User: The site on this SCP2 domain-containing protein from Actinomycetes is largely helical, with leucines and a tryptophan beside lysines and arginines. How can an antibody Fv cover the greasy surface while accommodating the charges?

Target: MVATVDQCRAAVLRLAERIATDKRAAGFDRTISAAVTDLGVVFHGRLRDGVLQEISTHPATDAVPAAQVRLELRGDDLLALASGRLSFVESWLTGRIRIQASLGDLLQLRKLL

Starting Fv: VH: QVQLVQSGAEVKKPGSSVKVSCKASGGSIIGLIINWVRQAPGQGLEWMGGILISLGATNYAQKFQGRVTITADKSTSTAYMELSSLRSEDTAVYYCAREEFFSPGGSDYFDVWGQGTTVTVSS VL: QSVLTQPPSASGTPGQRVTISCSGSSSNIENQGVNWYQQLPGTAPKLLIYDNNKRASGVPDRFSGSKSGTSASLAISGLQSEDEADYYCAAFDSSLNGHVFGGGIKLTVL

Advisor: In general, it needs nonpolar side chains that fit the surface, while leaving each charge a polar partner or access to water. All the structures here, and every gain, loss or tie, are computed estimates rather than measurements. Binder residues carry VH or VL, and all others belong to the target. Numbering is sequential along each chain, not an antibody scheme. Each candidate is built on, and compared with, the best design so far, called the incumbent.

User: What does VH N59W do in CDR-H2?

Advisor: It underperforms in silico, so the starting design stays. The tryptophan keeps the asparagine's contacts with target L103 and G104 and also reaches L107. However, VL F92 loses L107, VL N97 loses G104, and the VL S94 backbone no longer hydrogen-bonds to Q108. The large ring may crowd the neighbouring light chain.

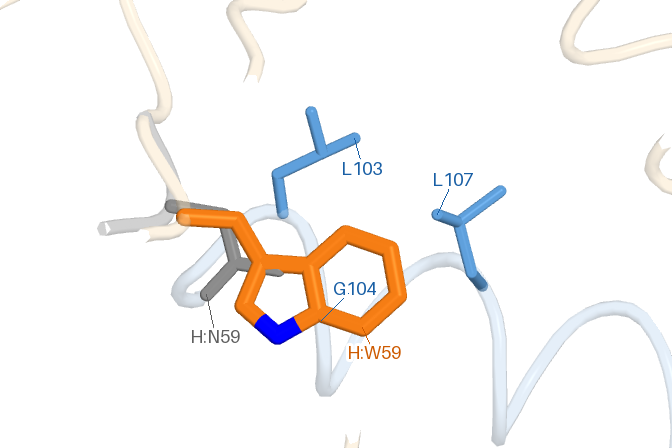
VH N59W beside target L103, G104 and L107, with the old side chain gray, the new one orange and target residues blue. Each close-up shows one of several predicted models, with close polar atoms joined by dashes; the text follows the consensus of the predictions, so the two can differ.

User: How about VH L52V, VH F101E and VL H99L together?

Advisor: Predicted binding is far weaker, and the set is dropped. In the incumbent, VH L52 rests on W92, VH F101 lies against W92, L106, L107 and R110, and VL H99 grazes L107. The candidate cannot be placed reliably, so its contacts are unknown. Putting a carboxylate on a hydrophobic patch is plausibly costly, but the three mutations cannot be separated.

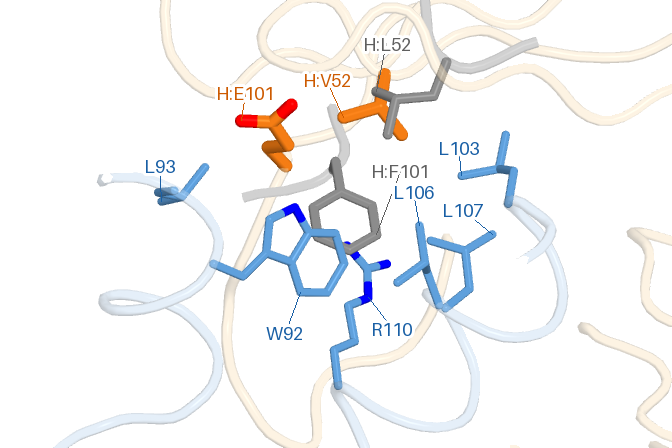
VH F101E and VH L52V with target W92, L103, L106, L107 and R110.

User: And VH F101L with VL Q32M and VL H99S?

Advisor: This candidate outperforms the start in silico and becomes the incumbent. VH L101 covers less than the phenylalanine did, but keeps W92 and its backbone hydrogen bond to R110. VL M32 trades a hydrogen bond to K111 for packing against R24 and K111, while VL S99 has no lasting contact. VH I30 gains L93, and VH E99 and VH S107 lose their polar links to R110. Better nonpolar fit may outweigh those losses, though the credit belongs to the set.

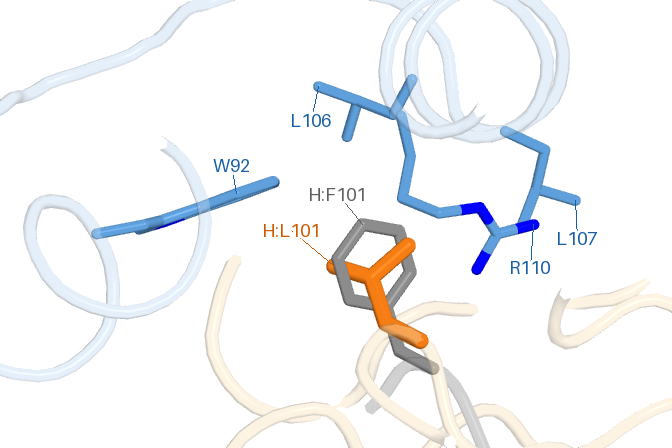
VH F101L among target W92, L106, L107 and R110.

User: What happens with VH S103A in CDR-H3?

Advisor: Predicted binding is essentially unchanged, and serine stays. Neither side chain holds a steady contact with the target, which probably explains why the hydroxyl matters so little.

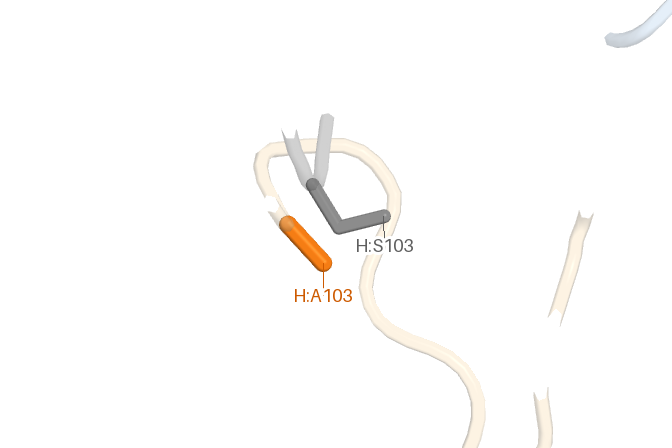
VH S103A, with no target residue near enough to draw.

User: What about VH G50F, VH T58Y and VH L101Y?

Advisor: The combination underperforms by a wide margin in silico and is discarded. Beforehand, VH G50 just reaches L103, VH T58 pairs backbone to backbone with it, and VH L101 meets W92 and R110. No dependable pose emerges afterwards. Three added aromatic rings may be more than the interface can accommodate.

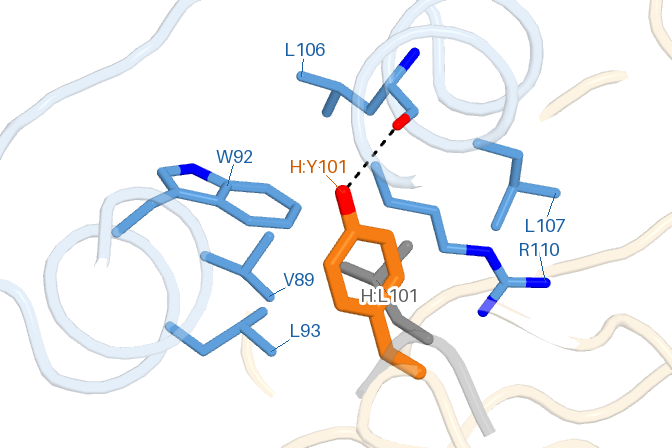
VH L101Y with target V89, W92, L93, L106, L107 and R110.

User: Suppose the mutations are VH I33F, VH T58Y and VH N59I.

Advisor: They tie with the incumbent in silico and are not kept. VH F33 adds L107 to its L103 contact, but VH Y58 loses the backbone bond to L103 and VH I59 lets go of G104. VH E99 regains its salt bridge to R110, while VH L101 loses its hold on W92 and R110. The gains and losses appear to cancel.

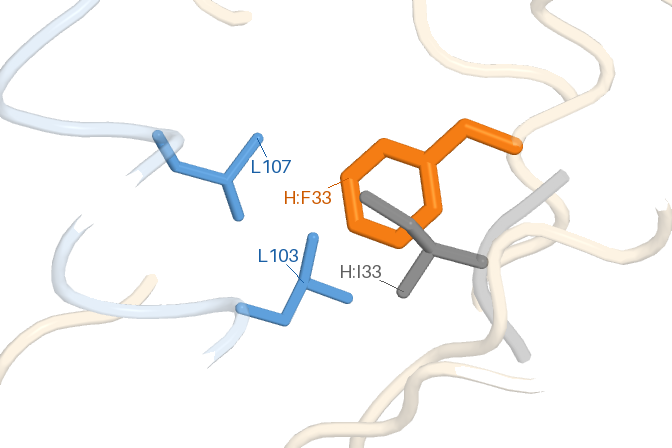
VH I33F next to target L103 and L107.

User: How do VH I53L, VH Y109G and VL N31R fare?

Advisor: Predicted binding stays about level, so the incumbent remains. Neither VH position engages the target steadily, before or after. VL N31 only skims K23, R24 and A26, whereas the arginine lies against R24 and A26 and hydrogen-bonds to the A26 backbone. VL M32 meanwhile exchanges R24 for Q108, so this may be more a redistribution of contacts than a gain.

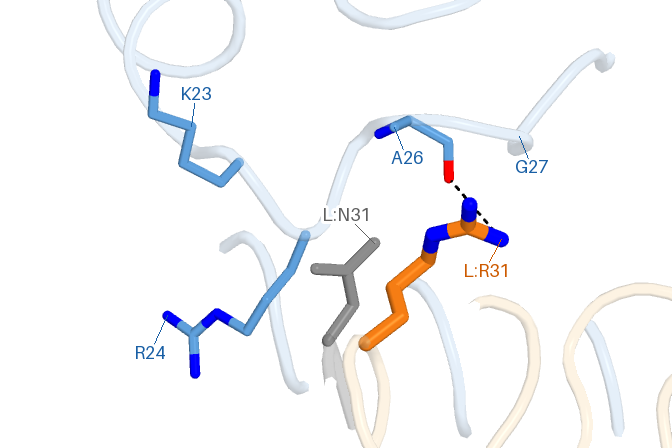
VL N31R near target K23, R24, A26 and G27.

User: What comes of VH E100D alone?

Advisor: Predicted binding is stronger, and the aspartate is carried forward. This CDR-H3 side chain keeps its charge and shortens by one carbon, and both versions only brush R110. Elsewhere VH L52 gains L103, VH I30 loses L93 and VL F92 loses L107. These contacts do not explain the improvement.

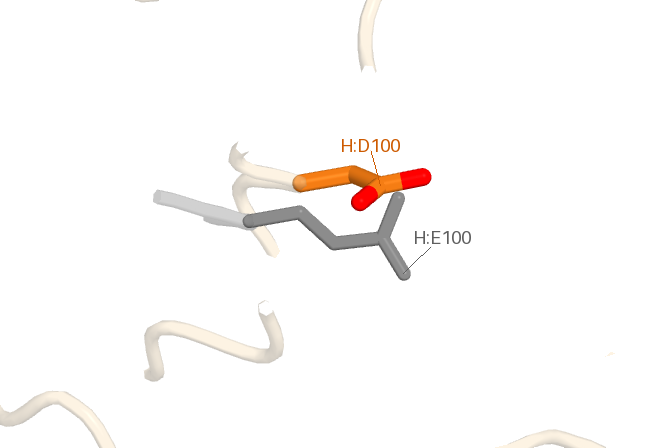
VH E100D, with no target residue close enough to appear.

User: And VL M32Q, restoring the starting residue?

Advisor: It makes no clear difference in silico, and methionine stays. Glutamine replaces packing against R24 and K111 with hydrogen bonds to K111 and the R24 backbone. Arginine and lysine have both hydrocarbon stems and polar groups, so either kind of partner seems to suit this edge of the site.

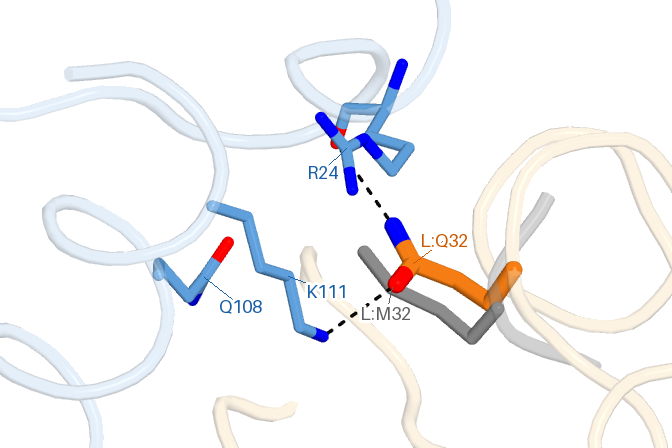
VL M32Q alongside target R24, Q108 and K111.

User: What do VH L55N, VH E99Q and VH L101F give?

Advisor: Much the same predicted binding, so none is adopted. VH N55 gives up the leucine's packing with W92 and L93, and VH Q99 remains marginal near L107. VH F101 keeps W92 and R110 but shifts from V89 and L93 to L106 and L107. CDR-H3 gains backbone bonds to R110 and K111, while VH L52 loses L93 and L103. A tie like this can conceal opposing effects.

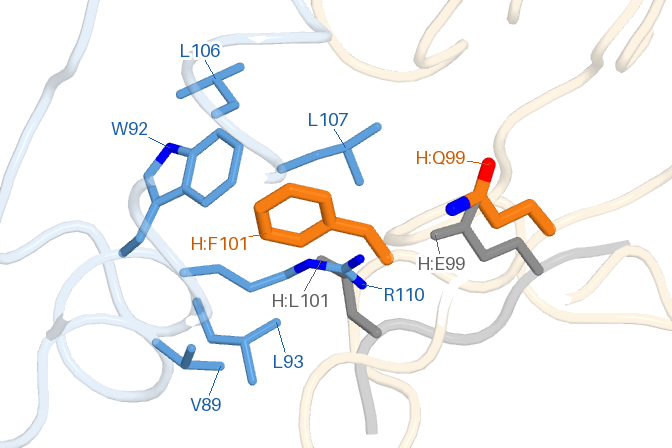
VH L101F and VH E99Q with target W92, L93, L106, L107 and R110.

User: How about VH I51W, VH L101W and VL F92Y?

Advisor: This candidate underperforms heavily in silico and is set aside. VH W51 only grazes L103, as the isoleucine did. VH W101 spreads onto F88, L106 and L107, leaves L93, and hydrogen-bonds to the V89 backbone. VL Y92 keeps Q108 and adds L107 and a bond to the G104 backbone, and R110 gains polar partners too. The contacts do not account for the drop, though strain from the larger residues might. Touching more of the target need not mean fitting it better.

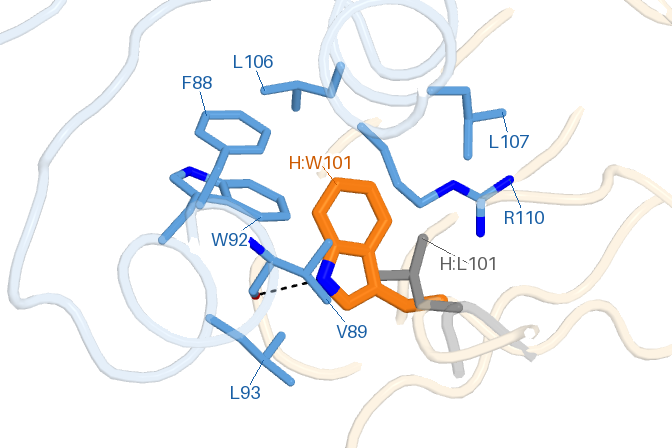
VH L101W amid target F88, V89, W92, L106, L107 and R110.

User: What about VH I51V, VH L55S and VH E99Q?

Advisor: Together they outperform the incumbent in silico, and all three are kept. VH V51 and VH Q99 just brush L103 and L107 respectively, like their predecessors. VH S55 withdraws from W92 and L93, and VH L52 loses its packing as well. In exchange, VH F102 gains W92, the VH S103 backbone bonds to R110, and VL F92 recovers L107. A lighter CDR-H2 footprint may let CDR-H3 and CDR-L3 seat better, but no one mutation is isolated.

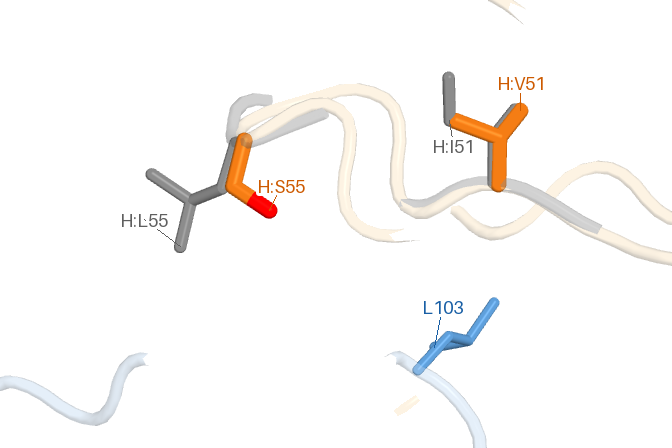
VH L55S and VH I51V near target L103, with the old binder laid onto the new pose.

User: What does VH F102V do?

Advisor: Predicted binding is weaker, so phenylalanine stays. Its ring lies against W92 and L93, whereas valine scarcely reaches L93. VH L52 and VH L101 pick up contacts with those residues without making up the loss, which suggests that the ring's reach matters here.

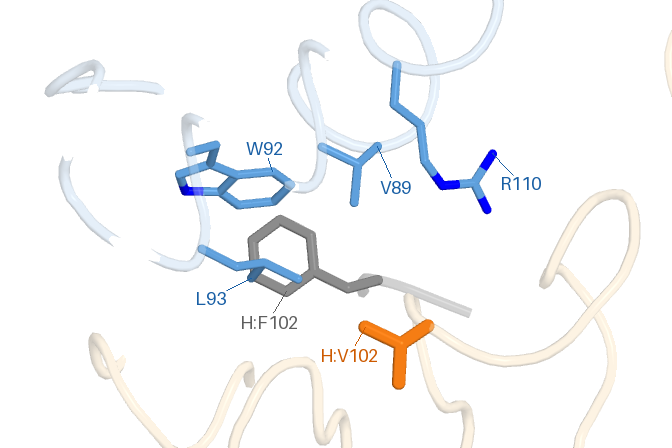
VH F102V facing target V89, W92, L93 and R110.

User: And VH L101F by itself?

Advisor: It underperforms in silico, and leucine is retained. Both residues contact L106, L107 and R110, but phenylalanine loses W92. A backbone bond to R110 is also lost at VH S103, as others form at VH G106 and VH S107. Leucine seems to fit this version of the loop better. In the earlier tie, phenylalanine kept W92 and had different neighbours, so the cost may depend on context.

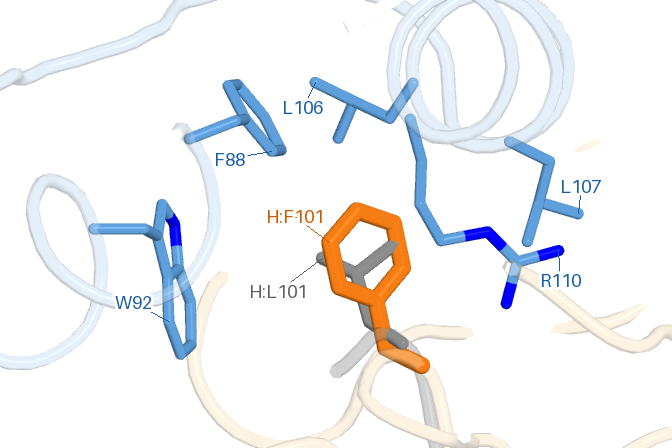
VH L101F with target F88, W92, L106, L107 and R110.

User: How does VL N31Q in CDR-L1 compare?

Advisor: It is level with the incumbent in silico, so asparagine stays. Packing against K23 gives way to contact with R24 and hydrogen bonds to the K23 and A26 backbones. Such bonds may do little more than replace those made with water.

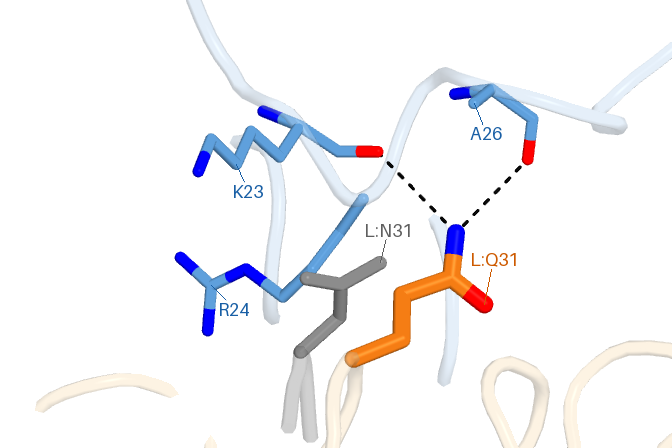
VL N31Q beside target K23, R24 and A26.

User: What happens with VH Q99L, VH L101V and VL M32D?

Advisor: The set gives weaker predicted binding and is not kept. VH L99 remains marginal, now near R110, and VL D32 swaps methionine's packing for a salt bridge to K111. VH V101 meets only L93, giving up W92, L106, L107 and R110, while VH F102 loses W92 and VH S103 loses its bond to R110. A loosened CDR-H3 is a likely cause, although the mutations are not separated.

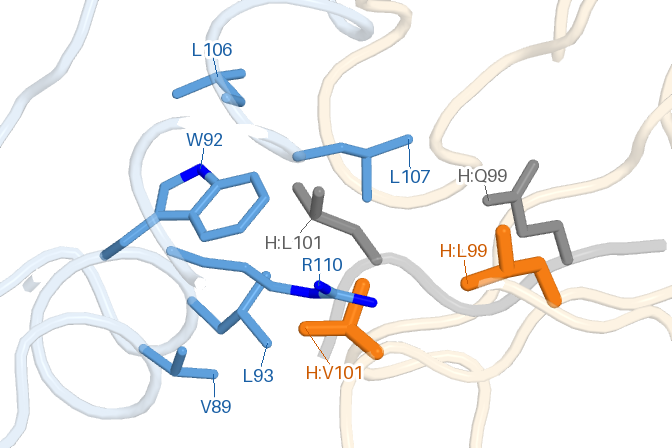
VH L101V and VH Q99L with target W92, L93, L106, L107 and R110.

User: Which design is best overall?

Advisor: The one carrying VH I51V, VH L55S, VH E99Q, VH E100D, VH F101L, VL Q32M and VL H99S. It far outperforms the start in silico, and its interface is modelled with confidence.

Final Fv: VH: QVQLVQSGAEVKKPGSSVKVSCKASGGSIIGLIINWVRQAPGQGLEWMGGVLISSGATNYAQKFQGRVTITADKSTSTAYMELSSLRSEDTAVYYCARQDLFSPGGSDYFDVWGQGTTVTVSS VL: QSVLTQPPSASGTPGQRVTISCSGSSSNIENMGVNWYQQLPGTAPKLLIYDNNKRASGVPDRFSGSKSGTSASLAISGLQSEDEADYYCAAFDSSLNGSVFGGGIKLTVL

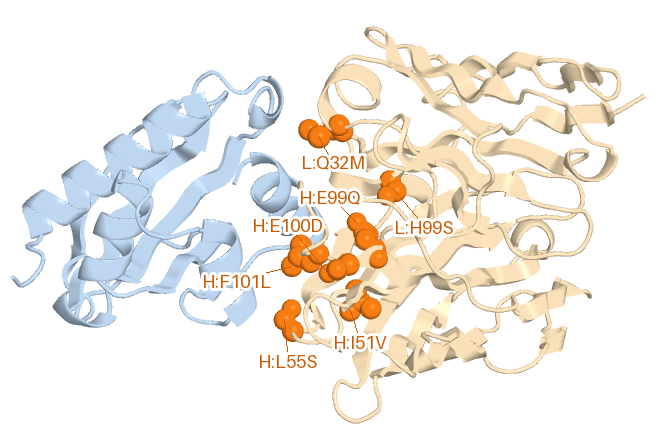
The whole final complex, with the target pale blue, the binder pale orange and side chains that differ from the start as orange spheres.

User: So what does this target want from a binder?

Advisor: The predictions favor well-sized hydrophobic residues in CDR-H3: leucine at VH 101 against W92, L106 and L107, and phenylalanine at VH 102 against W92 and L93. Single mutations support both choices. The same loop meets R110 and K111 through backbone hydrogen bonds, with a salt bridge from VH D108 to K111.

Around this core, VH I33, VH A57 and VH N59 cover L103, and VH T58 pairs with its backbone. VL F92 lays a ring against L107 and Q108, while VL S94 and VL N97 supply hydrogen bonds to Q108. Aspartate is favored over glutamate at VH 100, for reasons the contacts leave open. The edge is more tolerant, with methionine or glutamine doing about equally well at VL 32, and extra hydrogen bonds from VL 31 bringing no clear gain.

The predictions disfavor tryptophan at VH 59 and valine at VH 102. Glutamate, tyrosine, tryptophan and valine at VH 101 appear only in losing combinations, so they are suspect, though untested alone. Adding several bulky rings at once is likewise disfavored, even when it creates new contacts.